Shaping a nanobody against a bacterial histidine kinase

The target, a histidine kinase from Thermodesulfobacteriota or possibly one domain of it: MDLFQLREQFSRDGILMCFNGPFSHSIIEEIGIAIRNHLAAENIARMAVQDVFAVYIEMTQNARNYLTRRDISPAEAGSATIVIARRDEFYSVTSGNVILNDDVEQLRTRIDHIKAQAPDELKKLIRQQLRAEVQPGAMGAGIGLMEMAKRASGRLEYSVRPVDGRHSFFTLTAHI

The starting nanobody: EVQLVESGGGLVQAGGSLRLSCVASGIISRLYGMAWYRQPPGNERDWVATILFGDIDYADSVKGRFTVSRDNAKNTLYLQMNSLEPEDTATYYCWDRFYDIWGQGTLVTVSS

The site is mostly helical. It includes acidic E29 and E30, a hydrophobic patch at F53, A54 and I57 beside E58, and a largely basic stretch from K123 to R131, with K150 and R151 nearby.

All structures and binding outcomes here come from computer prediction, not measurement. Numbering is sequential along each chain. Mutated positions are the binder's, and the residues they contact are the target's. Each variant is built on and compared with the current lead, initially the starting nanobody.

In CDR2, F53 lies against the target's hydrophobic patch and D57 forms a salt bridge with R127. After F to Y at position 53 and D to Y at position 57, does the binder bind more or less avidly?

Result: More avidly, the prediction says, and this becomes the current lead. Y53 adds a hydrogen bond to E58, while Y57 covers I126, R127 and L130 and hydrogen-bonds to K150. Either mutation could be responsible.

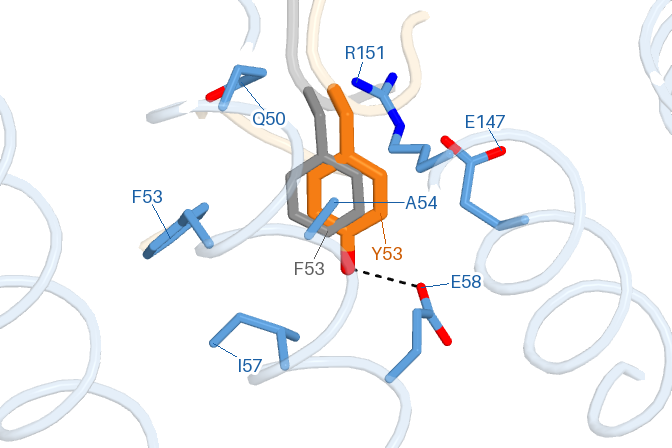
F to Y at position 53, with the old side chain gray, the new one orange and target residues, including F53, I57 and E58, blue. Each close-up shows one of several predicted models, with close polar atoms joined by dashes; the text goes by what most predictions agree on, which may be fewer bonds.

Y32 in CDR1 touches target F53 and I57, and F98 in CDR3 reaches H25, I28, E29, I57 and Q61. What's the predicted outcome of Y to E at position 32 with F to H at position 98?

Result: No meaningful shift. E32 bridges to R36 and hydrogen-bonds to Q50, but H98 keeps only I57 and Q61. A gain and a loss may cancel.

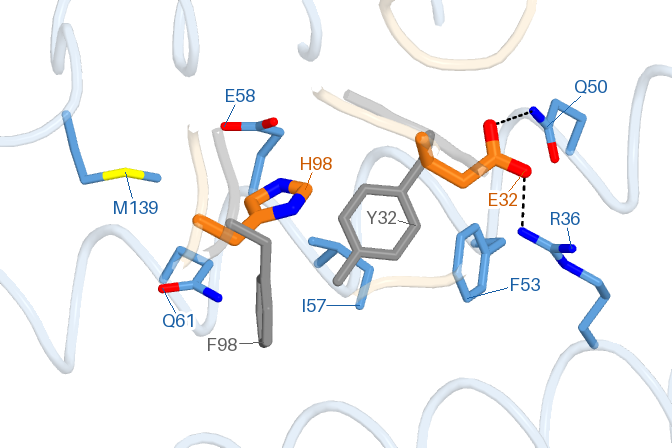
Y to E at position 32 and F to H at position 98, near target R36, Q50 and Q61.

In CDR1, the backbone of I28 hydrogen-bonds to E29, and R30 has no lasting contact. What verdict do I to K at position 28 and R to G at position 30 earn?

Result: Favourable; predicted binding goes up, and this becomes the current lead. K28 adds a salt bridge to E30, a plausible cause, though glycine may also help the loop settle.

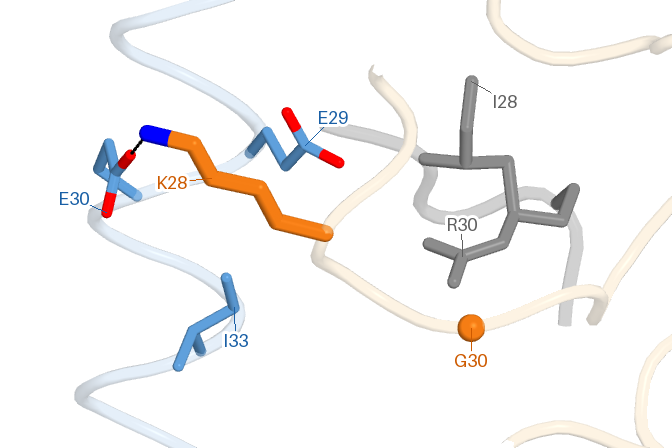
I to K at position 28 and R to G at position 30, near target E29, E30 and I33.

Y57 rests on K123, I126, R127 and L130, while Y99 in CDR3 touches H25 and hydrogen-bonds to E29. With Y to F at both positions 57 and 99, does the binder attach better?

Result: No, it is predicted to attach about as before. Both rings keep their packing and the bond to E29 goes, suggesting that neither hydroxyl is essential.

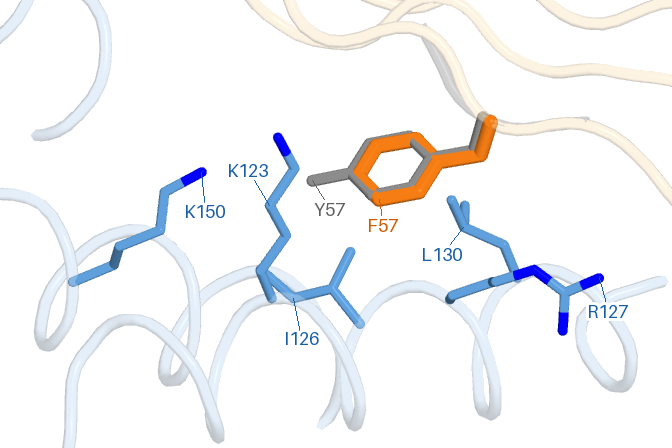
Y to F at position 57, beside target I126, R127 and L130.

K28 pairs with E30, and Y53 hydrogen-bonds to E58. After K to I at position 28 and Y to F at position 53, is binding more or less avid?

Result: Less avid, by prediction. I28 leans on E29 and I33, but both polar links vanish and the binder's S29 loses contacts. The mutations' separate costs are unclear.

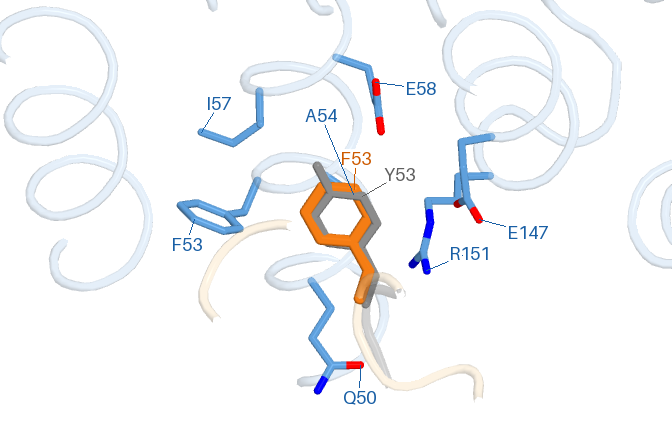
Y to F at position 53, among target F53, I57 and E58.

Y32 meets the hydrophobic patch, and Y57 covers the helix around R127. What comes of Y to L at position 32 with Y to D at position 57?

Result: A predicted reduction. L32 touches I57, E58 and Q61, and the binder's K28 loses its hold on E29 and E30. D57 keeps only a salt bridge to R127, probably a poor trade for the ring's packing.

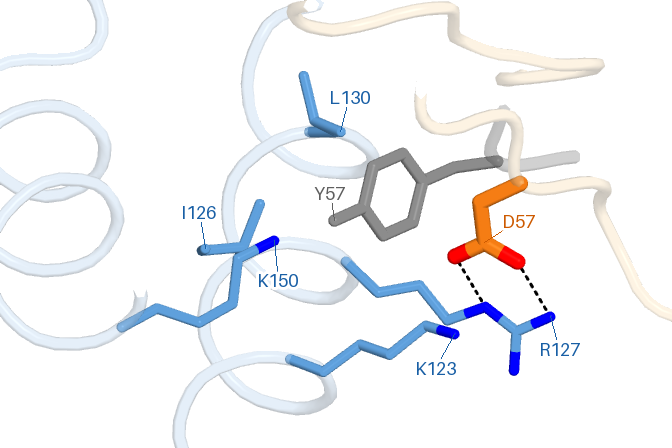
Y to D at position 57, near target R127 and L130.

In CDR3, R97 pairs with E58 and F98 spreads between H25 and Q61. What is the verdict on R to D at position 97 with F to A at position 98?

Result: Strongly unfavourable; predicted binding falls sharply. D97 touches M139 instead of E58, and A98 only grazes H25 and Q61. Reversing the charge and removing the ring probably both hurt.

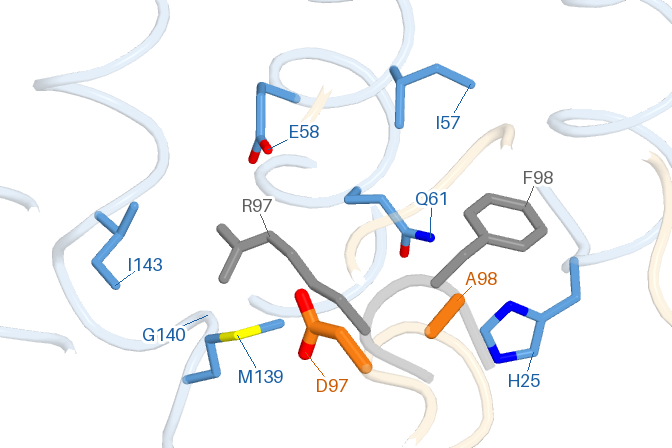
R to D at position 97 and F to A at position 98, near target H25, E58 and Q61.

K28 bridges to E30, and Y57 lies along I126, R127 and L130. Do K to I at position 28 and Y to D at position 57 make the binder attach better?

Result: No, it is predicted to attach less well. I28 touches E29 and I33 without the salt bridge, and D57 holds only R127. Each mutation has now featured in another weaker variant, casting suspicion on both.

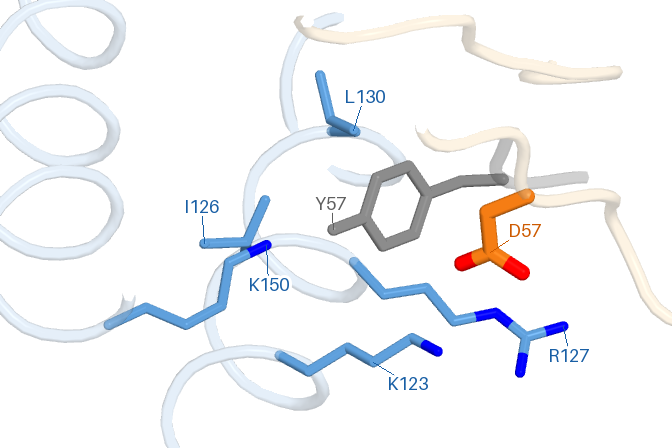
Y to D at position 57, facing target I126, R127 and L130.

In CDR2, L52 touches E147, while D55, though close to that same acid, bridges to K150 and R151. After L to W at position 52 and D to Y at position 55, is binding more or less avid?

Result: Far less avid, as modelled. W52 reaches E58, I143, E147 and R151, while Y55 merely rests against K150 and R151. Lost charge pairing or excess bulk could explain it.

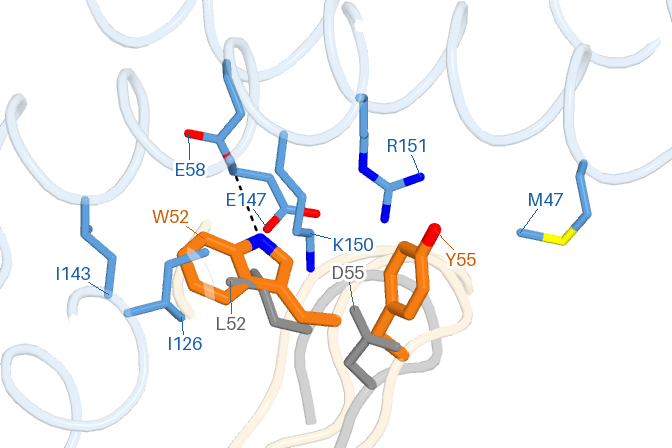
L to W at position 52 and D to Y at position 55, near target E147, K150 and R151.

Y53 spans the hydrophobic patch, E58, E147 and R151, and the backbone of Y58 in CDR2 bonds to R127. What's the outcome of Y to K at position 53 with Y to N at position 58?

Result: A large predicted reduction. N58 keeps the backbone bond, but K53 retains only target F53 and brings its positive charge near R36. That makes the lysine the likelier cause.

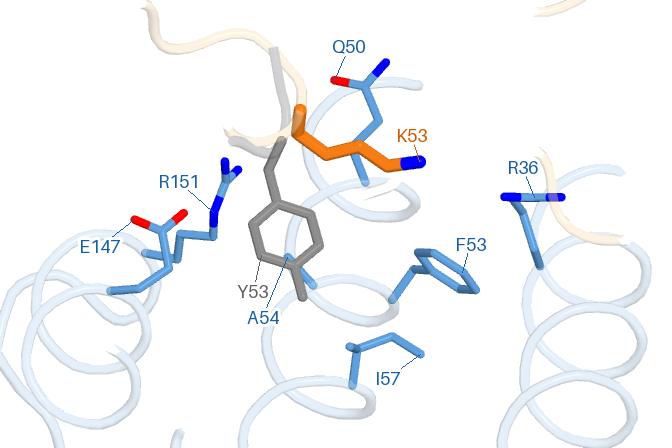
Y to K at position 53, near target R36, F53 and I57.

Y53 offers its hydroxyl to E58, and A59 in CDR2 just brushes R127. What verdict fits Y to F at position 53 with A to L at position 59?

Result: Neutral; predicted binding is flat. F53 keeps most of the packing and L59 meets R131. Unless the leucine masks a loss, the ring matters more than its hydroxyl, which points to position 28 in the earlier drop with this phenylalanine.

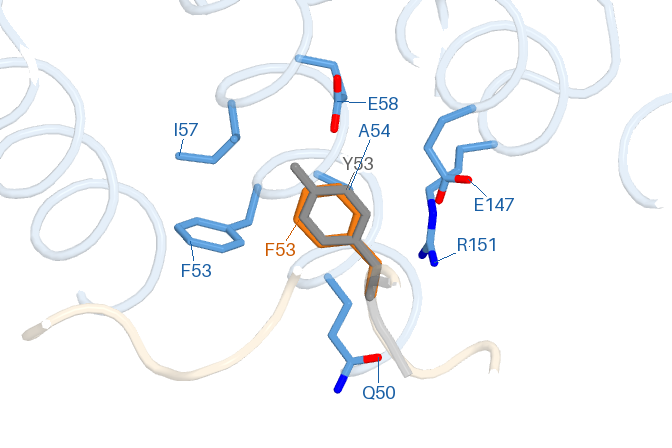
Y to F at position 53, against target F53, A54 and I57.

D55 pairs with K150 and R151, and Y57 stretches from K123 to L130. With D to S at position 55 and Y to D at position 57, does the binder attach better?

Result: No, less well in the prediction. S55 finds no stable partner, and D57 holds only R127. Both losses probably contribute.

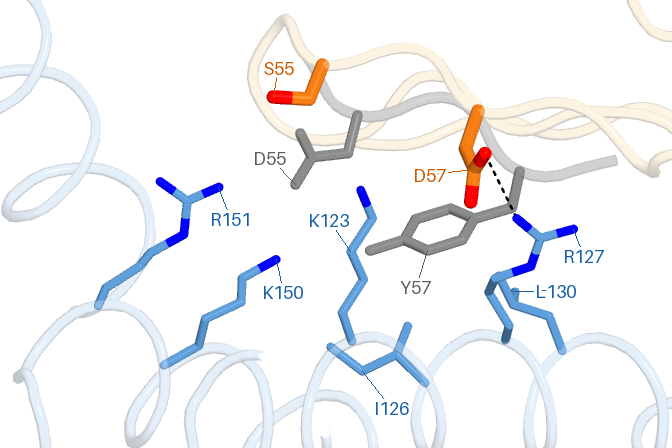
D to S at position 55 and Y to D at position 57, near target R127, K150 and R151.

R97 bridges to E58, and Y99 contacts H25 and E29. After R to P at position 97 and Y to F at position 99, is binding more or less avid?

Result: Less avid, it is predicted. P97 loses touch with the target, while F99 stays on H25. Since F99 appeared in a neutral variant, proline is the likelier cause, through the lost charge or a stiffened loop.

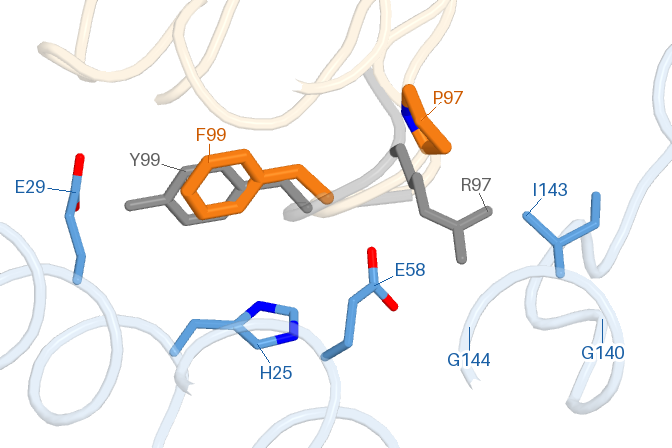
R to P at position 97 and Y to F at position 99, near target H25, E29 and E58.

Y57 covers the helix around R127, and R97 pairs with E58. What follows from Y to L at position 57 with R to K at position 97?

Result: No meaningful predicted shift. K97 keeps the salt bridge and touches I143, so either positive side chain seems to serve. L57 only skims I126, R127 and L130, and the contacts do not explain why that is tolerated.

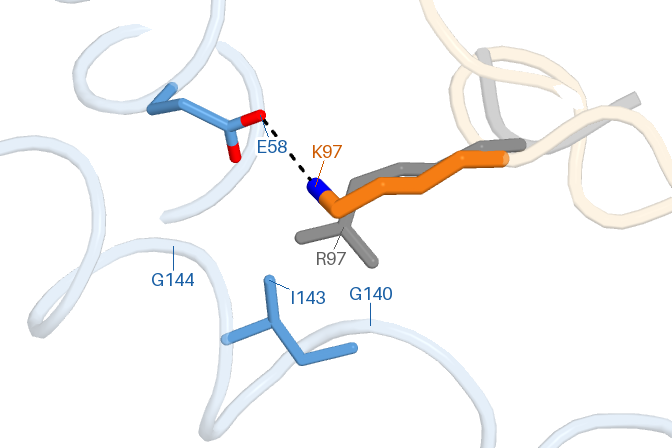
R to K at position 97, near target E58 and I143.

Y32 touches target F53 and I57, and Y99 contacts H25 and E29. What is the verdict on Y to E at position 32 with Y to R at position 99?

Result: Favourable; computed binding goes up, and this becomes the current lead. E32 bridges to R36, hydrogen-bonds to Q50 and touches F53, while R99 stays on H25 and bridges to E29. E32 brought no net gain alongside H98, so R99, the retained F98 or both may make the difference.

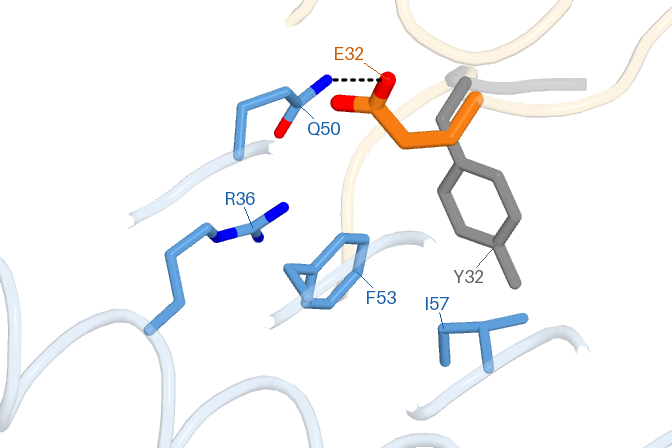
Y to E at position 32, near target R36, Q50 and F53.

G30 grazes R36, and E32 engages R36, Q50 and F53. Do G to K at position 30 and E to D at position 32 make the binder attach better?

Result: No, far less well by prediction. K30 still only grazes R36, the shorter D32 keeps R36 alone, and the binder's K28 and S29 lose backbone bonds to E29. Shorter reach or the loss of glycine's flexibility may unsettle CDR1.

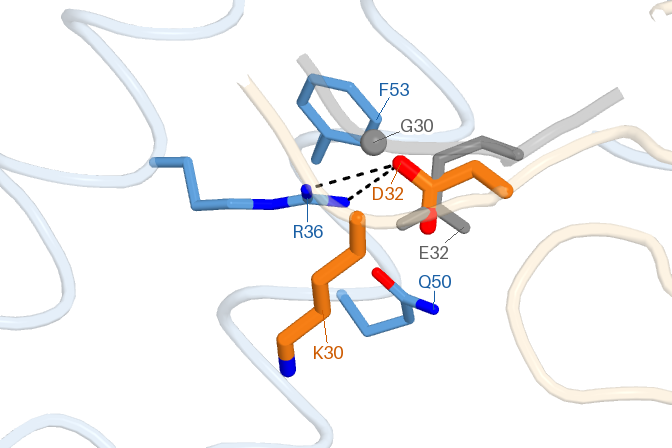
G to K at position 30 and E to D at position 32, near target R36, Q50 and F53.

The best design overall carries K28, G30, E32, Y53, Y57 and R99, and is predicted to bind far better than the start, with a confidently modelled interface: EVQLVESGGGLVQAGGSLRLSCVASGIKSGLEGMAWYRQPPGNERDWVATILYGDIYYADSVKGRFTVSRDNAKNTLYLQMNSLEPEDTATYYCWDRFRDIWGQGTLVTVSS

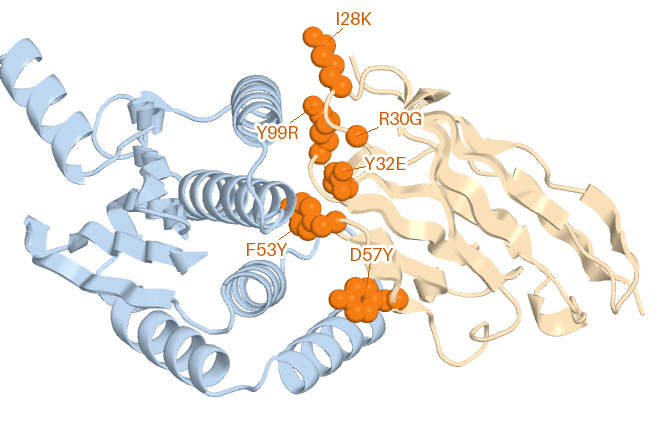
The final complex, with the target pale blue, the binder pale orange and side chains that differ from the start as orange spheres.

What does this target want from a binder? The predictions favour an aromatic ring at position 53 over the hydrophobic patch, an uncharged side chain such as tyrosine at 57 along I126, R127 and L130, and phenylalanine at 98 against I57 and Q61. Around these they favour matched charges: lysine at 28 for E30, glutamate at 32 for R36, aspartate at 55 for K150 and R151, arginine or lysine at 97 for E58, and arginine at 99 for E29, with glycine kept at 30.

They argue against isoleucine at 28, lysine at 53, aspartate at 57, losing the charge at 55 or 97, and the pairings K30 with D32, W52 with Y55, and D97 with A98. Because every variant changed two positions, each single-residue preference remains an inference.